The starting design is a 126-residue nanobody that lies against a largely helical patch of its target, a BetR domain protein from Negativicutes, using its framework as well as its CDR loops. Every structure and outcome here is computed, and none is measured.

Target: MFNKHKFKASIIAAGMNMEDVANFLGLNTSTLYRKINGSSDFTRIEIKKIQDLLNLDMCKIGEIFFT

Starting nanobody: EVQLLESGGGEVQPGGSLRLSCAASGFTGIFDRMSWYRQAPGKQREWVSTIKSDGKAFYAESVKGRFTISRDNAKNTLYLQMSSLRAEDTAVYYCAALDKSLVNYEDYDGYDPLYWGQGTLVTVKP

This is the structural model for those sequences.
């Protein structure tokens, strides 16, 4: 289960917004919106990229992507 | 007060190279993150690249492999080495730096935790 509130908080803490993250992943914003709302899944590669970008430890990854 | 000043913009032919610089003043310490953004005429400002204080760098897919971000913490200066420039790279390039004291992890519109420079124009001739 994806925790969109913790995801958004992590983006703000990095000084970024959703559009910036979409650009980093090579996605348009509508595609990223579908993933955060649960209409499609994040790939393992996308999760790894997000982890590196936002400096997330394994605890935070579990809280955002796997609850 | 914190000031960011970009330099190095100019006109260049397609396939050419430019190096942008951003000097930070008025800040004691090291910014956690420093970034480049750009804004083409009539478009929204877009993220280009970010570098953390430890040197880890991240790039938008549109510039990956062509641009290199770097920083000199001793000089408090940010750099962007741009190569293989294309017409779509034409924009005003902005330096930004994260002040962690301004960060609020609650989402509230209209608050920007970044300091911003005034921008430097890069024109890639058609």
């Amino acid at each position: 289960m994806f925790n969109k509130h913790k995801f958004k908080a992590s983006i703000i803490a990095a000084g970024m917004n959703m559009e910036d993250v979409a650009n980093f992943l090579g996605l348009n914003t509508s595609t990223l919106y579908r993933k955060i709302n649960g209409s499609s899944d994040f790939t393992r590669i996308e999760i790894k990229k997000i982890q590196d970008l936002l400096n997330l430890d394994m605890c935070k990854i579990g809280e955002i992507f796997f609850t | 007060e914190v000031q960011l000043l970009e330099s190095g913009g100019g006109e260049v032919q397609p396939g050419g190279s430019l190096r942008l610089s951003c000097a930070a003043s008025g800040f004691t310490g090291i910014f956690d993150r420093m970034s480049w953004y750009r804004q083409a005429p009539g478009k929204q400002r877009e993220w280009v690249s970010t570098i953390k204080s430890d040197g880890k760098a991240f790039y938008a897919e549109s510039v990956k492999g062509r641009f290199t971000i770097s920083r000199d913490n001793a000089k408090n200066t940010l750099y962007l080495q741009m190569s293989s420039l294309r017409a779509e790279d034409t924009a005003v390039y902005y330096c930004a730096a994260l002040d962690k004291s301004l960060v609020n992890y609650e989402d509230y519109d209209g608050y920007d935790p970044l300091y911003w420079g005034q921008g430097t124009l890069v024109t890639v001739k058609p």

Numbering runs sequentially along each chain, with no antibody scheme. In the binder's framework, Trp47 rests against target Met16, Asp20, Asn23 and Phe24, and Tyr37 hydrogen-bonds to target Asp20. Binder Glu61 forms a salt bridge with target Lys49, touches Gly26 and shares a backbone hydrogen bond with Asn23. Arg33 in CDR1, with Lys52 and Phe58 in CDR2, meets the target stretch from Asp52 to Asn55.

Each mutant changes one binder residue and is compared with the incumbent, the best design so far.

## Phenylalanine at 98

Leu98, in CDR3, grazes target Ala13, Ala14 and Gly15. What happens with phenylalanine in place of Leu98?

Result: The mutant ranks far lower and has no reliable pose. These small target residues leave their backbone close to the binder, so there may be no room for a rigid ring.

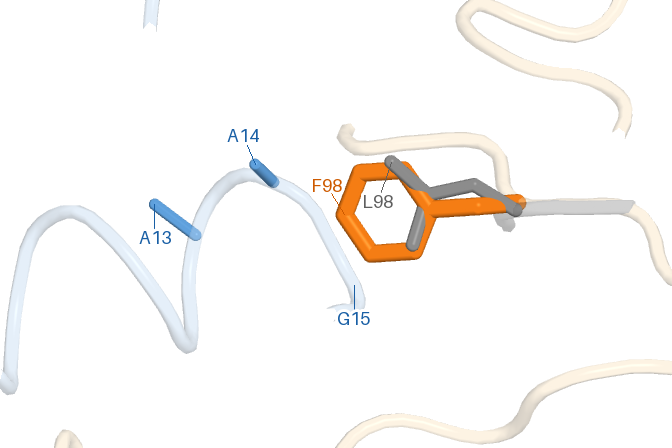
Phenylalanine (orange) in place of Leu98 (gray), laid onto the earlier pose, with target Ala13, Ala14 and Gly15 in blue. Dashes in these pictures mark polar contacts in a single prediction; only those that persist from model to model count as bonds in the text.

## Tryptophan at 33

Binder Arg33 lies against target Ala14 and hydrogen-bonds to the backbone of Leu53. How does tryptophan in place of Arg33 fare?

Result: The predicted effect is negative. The ring touches target Ala14 and Leu54, but the backbone bond is gone. Binder Tyr37 also trades target Asp20 for Gly15, and binder Lys52 loses its bond to target Asn55. The added packing apparently cannot repay the lost polar contacts.

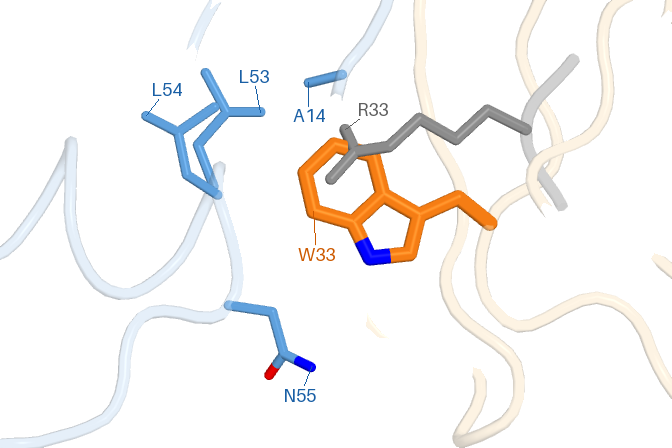
Tryptophan in place of Arg33, with target Ala14, Leu53, Leu54 and Asn55.

## Glutamine at 114

Leu114, in CDR3, only brushes target Gly15. Does glutamine in place of Leu114 matter?

Result: This is expected to be a far weaker binder, and it cannot be placed on the target with confidence. So light a contact does not explain the drop, though a hydrophobic side chain here may support the loop's own fold.

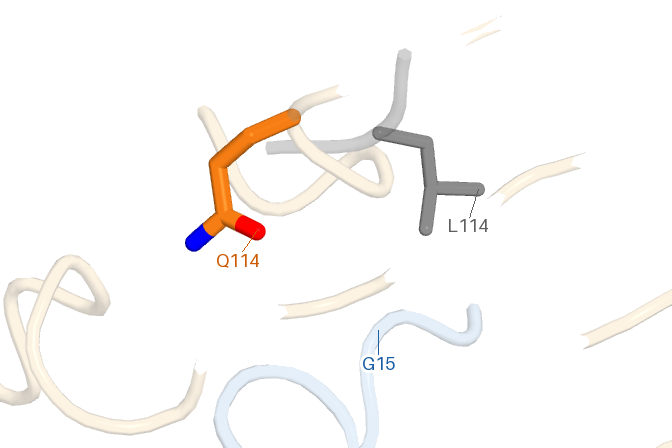
Glutamine in place of Leu114, with target Gly15.

## Leucine at 58

Binder Phe58 sits against target Phe24, Asp52 and Leu53. What would you expect from leucine in place of Phe58?

Result: It ranks lower, and no dependable pose emerges. Leucine is still hydrophobic, which suggests that this patch needs the breadth or flatness of an aromatic ring.

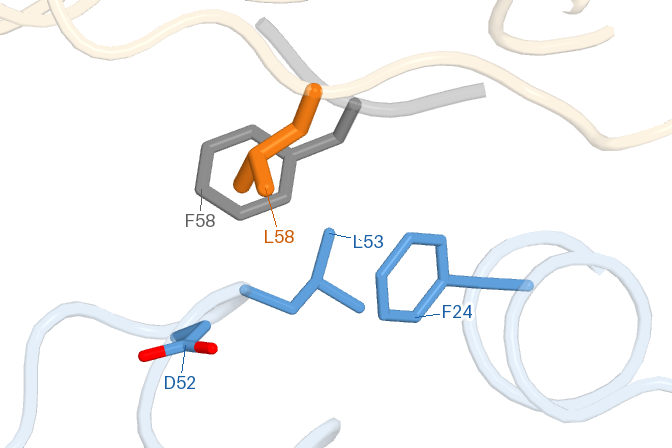
Leucine in place of Phe58, with target Phe24, Asp52 and Leu53.

## Arginine at 111

Tyr111, in CDR3, has no consistent contact with the target. What does arginine in place of Tyr111 do?

Result: The mutant ranks higher and becomes the incumbent. Arg111 finds no lasting partner either, although binder Tyr37 gains a hydrogen bond to the backbone of target Gly15. The positive charge may suit nearby target Asp20, but the contacts here do not establish that.

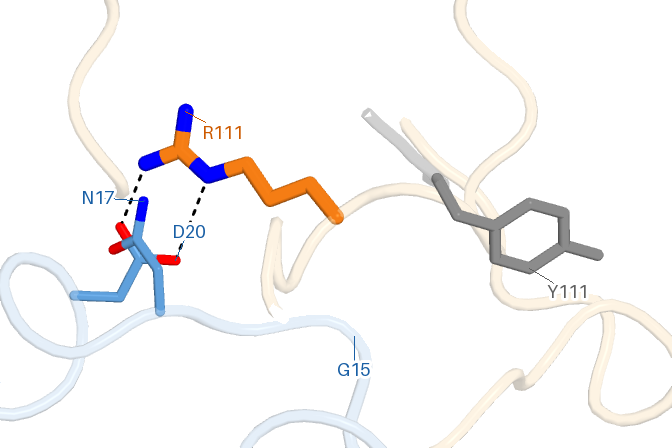
Arginine in place of Tyr111, the old binder laid onto the new pose, with target Gly15, Asn17 and Asp20.

## Serine at 107

Asp107, another CDR3 residue, also lacks a regular target partner. With Arg111 carried forward, what follows from serine in place of Asp107?

Result: The predicted effect is positive, so the incumbent now carries Ser107 and Arg111. Serine merely grazes target Ile12, but its neighbors engage: binder Val103 meets that same isoleucine, while binder Asp109 and Arg111 both reach target Asn17. Binder Tyr37 and Lys52 give up bonds to the target backbone. Removing a negative charge or some bulk may let CDR3 settle closer.

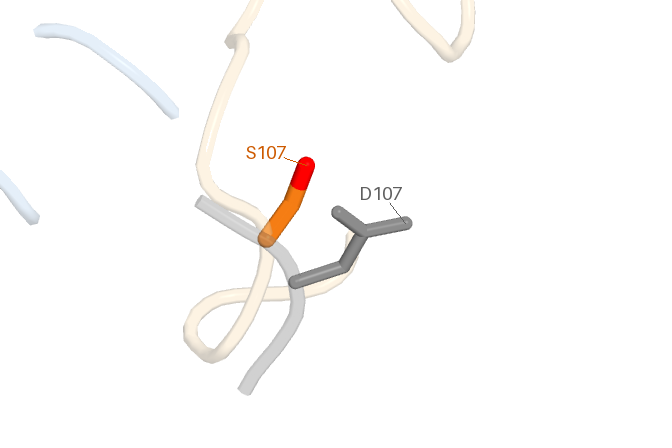
Serine in place of Asp107, with no target residue near enough to draw.

## Methionine at 107

The binder's new Ser107 lies just within reach of target Ile12. What about methionine in place of Ser107?

Result: It ranks far lower. Methionine holds no contact with the target, and the pose shifts, costing the framework its links to target Asp20 through Tyr37, Asn23 through Trp47 and Lys49 through Glu61. A long side chain probably does not fit this arrangement of the loop.

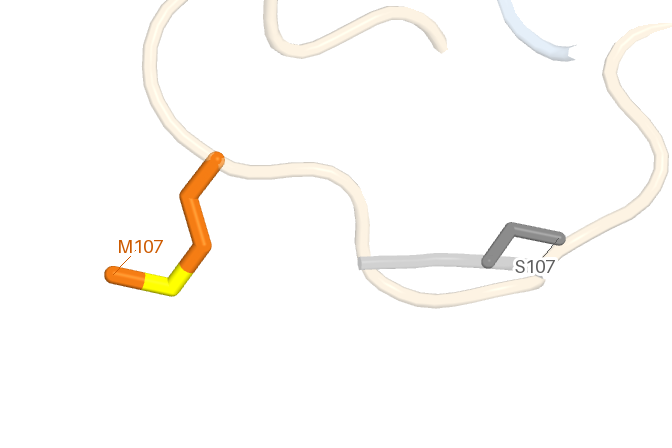
Methionine in place of Ser107, the old binder laid onto the new pose.

## Proline at 104

Binder Asn104 also touches target Ile12 lightly. How does the design respond to proline in place of Asn104?

Result: The predicted effect is strongly negative. The touch disappears, binder Tyr105 leaves target Ala9, and the salt bridge to target Lys49 breaks. Proline restricts the backbone and has no amide hydrogen, so it may distort this part of CDR3.

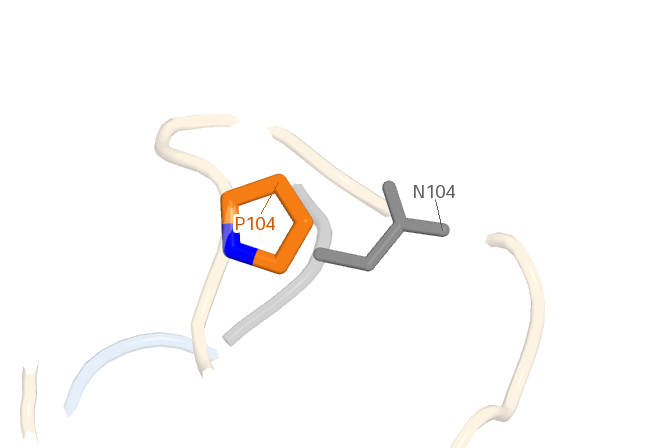
Proline in place of Asn104, with no target residue close enough to show.

## Tyrosine at 52

In the incumbent, Lys52 only skims target Asp52 and Asn55. Where does tyrosine in place of Lys52 rank?

Result: Far lower. Tyrosine hydrogen-bonds to the backbone of target Leu53 and rests against Asn55, but the pose moves. Binder Arg33 loses its own bond to that backbone, and binder Tyr37 releases target Asp20. The ring seems to win its contacts by displacing more useful ones.

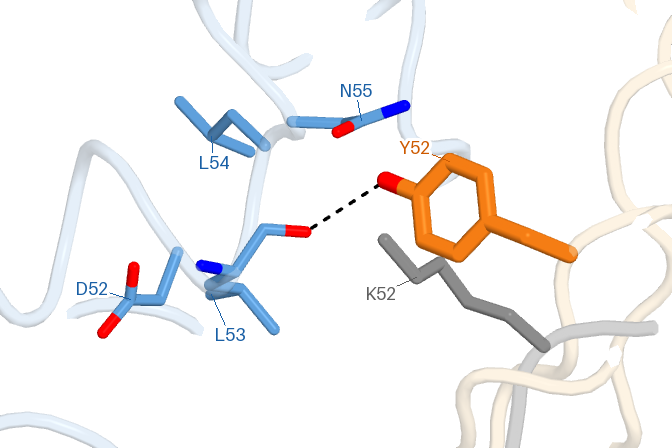
Tyrosine in place of Lys52, with target Asp52, Leu53, Leu54 and Asn55.

## Glutamate at 109

Binder Asp109 hydrogen-bonds to target Asn17. Glutamate in place of Asp109 keeps the charge and adds one methylene group; what is the effect?

Result: A weaker binder is expected. Glutamate finds no stable partner, and binder Val103 slips from target Ile12 to Ala13. The bond to Asn17 probably depends on where the carboxylate sits, so matching the charge is not enough.

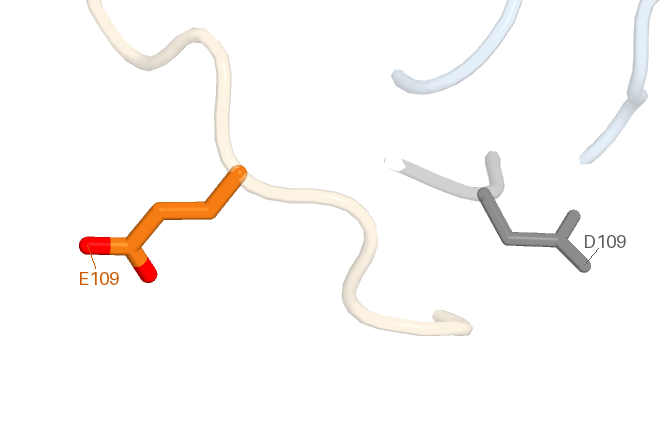
Glutamate in place of Asp109, the old binder overlaid on the new pose.

## Tyrosine at 111

Binder Arg111 now lies against target Asn17 and forms a salt bridge with Asp20. What if we restore tyrosine in place of Arg111 while keeping Ser107?

Result: The mutant ranks lower. Tyrosine makes neither contact, and binder Val103 and Asp109 lose their holds on target Ile12 and Asn17. Ser107 alone thus seems unable to seat the loop; arginine probably helps by anchoring it to the target's carboxylate.

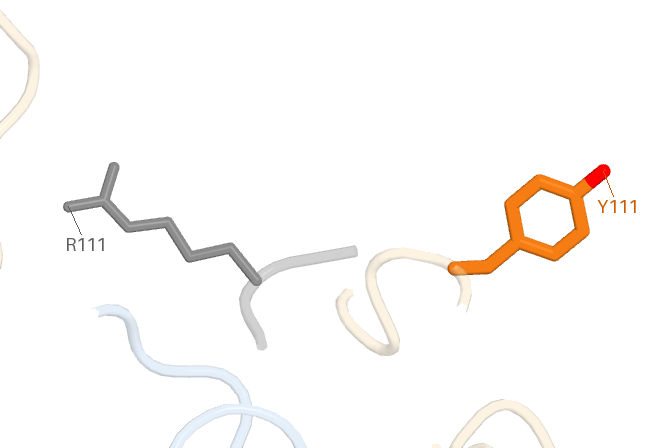
Tyrosine in place of Arg111, the old binder laid onto the new pose.

## Isoleucine at 98

The incumbent's Leu98 nestles against target Ala14 and Gly15. How does an isomer behave, with isoleucine in place of Leu98?

Result: The predicted effect is large and negative. Isoleucine keeps only the Ala14 contact, the pose shifts, and the framework loses bonds to target Asp20 and Lys49. Since phenylalanine also ranks far lower, shape appears to matter here beyond hydrophobicity, and isoleucine branches closer to the backbone than leucine does.

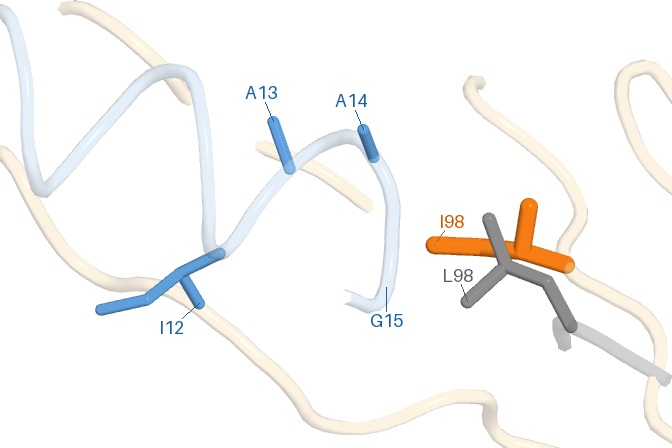
Isoleucine in place of Leu98, with target Ile12, Ala13, Ala14 and Gly15.

## Glycine at 107

Binder Ser107 makes only its glancing contact with target Ile12. What happens with no side chain at all, glycine in place of Ser107?

Result: This mutant is expected to bind more weakly. The glancing contact goes, as do those of binder Val103 with target Ile12 and binder Asp109 with target Asn17. Glycine may leave the loop too flexible, whereas aspartate and methionine may bring too much charge or bulk.

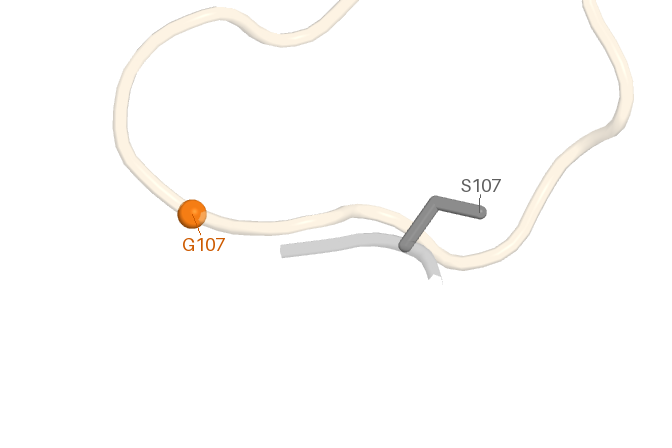
Glycine in place of Ser107, the old binder superimposed on the new pose.

## Leucine at 110

Binder Gly110 and target Met16 share a backbone-to-backbone hydrogen bond. What comes of leucine in place of Gly110?

Result: It ranks below the incumbent. Leucine reaches target Ile12, but the backbone bond is lost, binder Val103 leaves that isoleucine, and the salt bridge to target Lys49 goes. A side chain here may keep the two backbones apart.

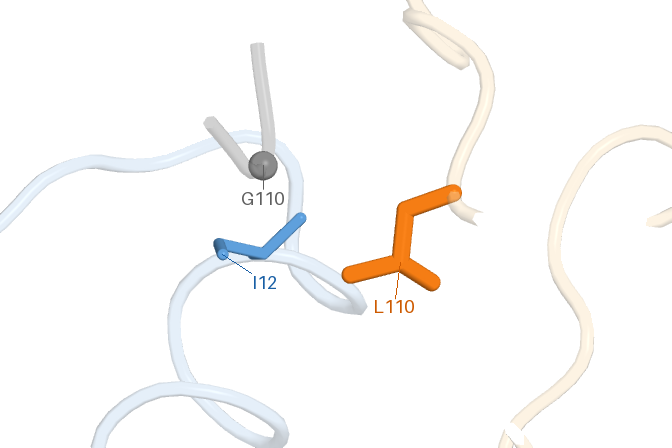
Leucine in place of Gly110, the old binder laid onto the new pose, with target Ile12.

## Threonine at 109

Consider again binder Asp109 and its hydrogen bond to target Asn17. How does threonine in place of Asp109, short and polar but uncharged, compare?

Result: The change has a negative predicted effect. Threonine makes no persistent contact, and binder Arg111 loses both target Asn17 and Asp20. Taken with glutamate, this suggests that aspartate's particular reach and charge help organize this segment.

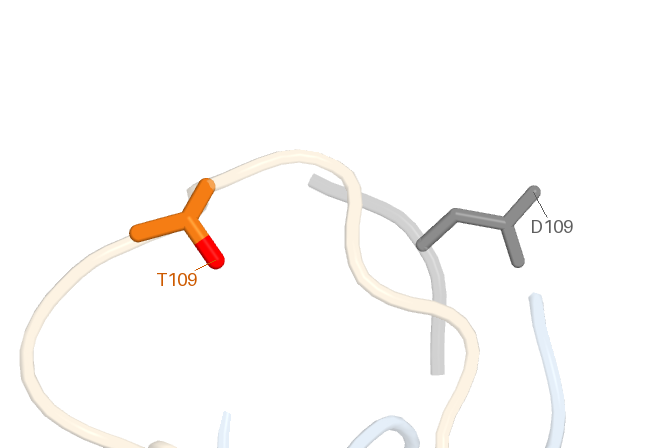
Threonine in place of Asp109, the old binder overlaid on the new pose.

## Arginine at 110

Binder Gly110 meets target Met16 through its backbone. What would a long, charged residue do, arginine in place of Gly110?

Result: The mutant ranks lower. Arginine gains no regular partner, and the backbone bond disappears along with the bond from binder Asp109 to target Asn17. Two very different side chains lose the same contact, so glycine's small size or backbone freedom is probably what counts.

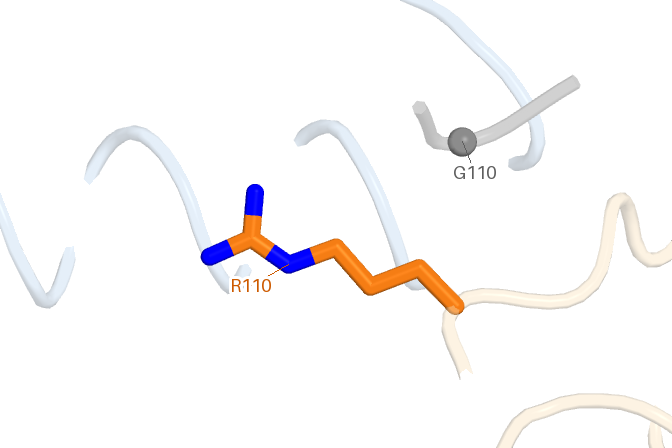
Arginine in place of Gly110, the old binder laid onto the new pose.

## Serine at 113

Pro113, late in CDR3, makes no sustained contact with the target. What do you expect from serine in place of Pro113?

Result: A stronger binder is predicted, and the change is kept. Serine itself stays off the target, but binder Val103 gains contact with target Ala13, and binder Asp109 fits more closely against target Asn17. Releasing proline's constraint may help the loop lie along the surface.

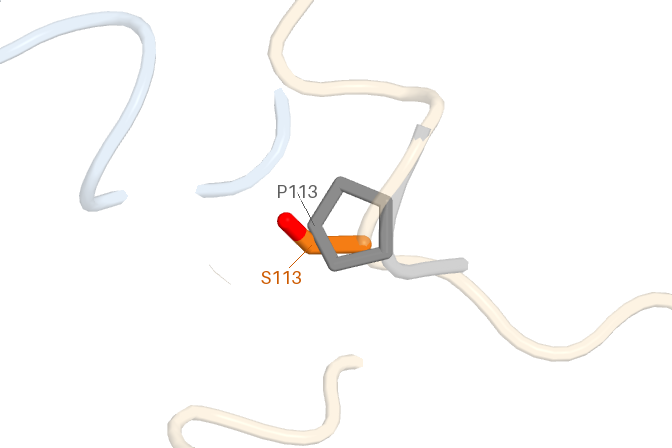
Serine in place of Pro113, with no target residue near enough to draw.

## What the target wants

The best design overall has serine in place of Asp107, arginine in place of Tyr111 and serine in place of Pro113. It ranks far higher than the start, and its interface is predicted with confidence.

Final nanobody: EVQLLESGGGEVQPGGSLRLSCAASGFTGIFDRMSWYRQAPGKQREWVSTIKSDGKAFYAESVKGRFTISRDNAKNTLYLQMSSLRAEDTAVYYCAALDKSLVNYESYDGRDSLYWGQGTLVTVKP

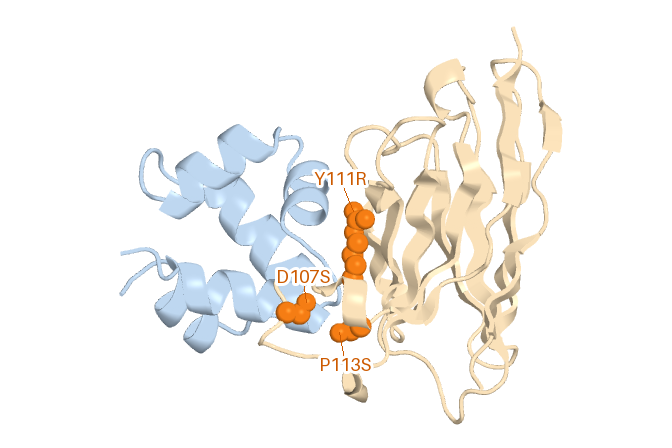
The final complex, with the target pale blue, the binder pale orange and the side chains that differ from the start as orange spheres.

The predictions favor an aromatic core, binder Trp47 and Phe58, around target Phe24. Polar contacts surround it: binder Arg33, Tyr37, Lys52 and Glu61 meet the target's Leu53 backbone, Asp20, Asn55 and Lys49, respectively. No mutant changes Tyr37, Trp47 or Glu61, so their importance is inferred from contacts alone.

In CDR3, the predictions favor aspartate at 109 for target Asn17, glycine at 110 for the backbone of target Met16, and arginine at 111 for target Asn17 and Asp20. Binder Leu98, Val103 and Tyr105 cover target Ala14, Ala13 and Ala9. Serine at 107 and 113 and leucine at 114 are preferred despite little or no direct contact, probably because they shape the loop.

The predictions argue against large rings at binder positions 33, 52 and 98, isoleucine at 98, leucine at 58, proline at 104, methionine or glycine at 107, and bulky side chains at 110. On this surface, a new local contact tends not to pay when it costs established hydrogen bonds elsewhere.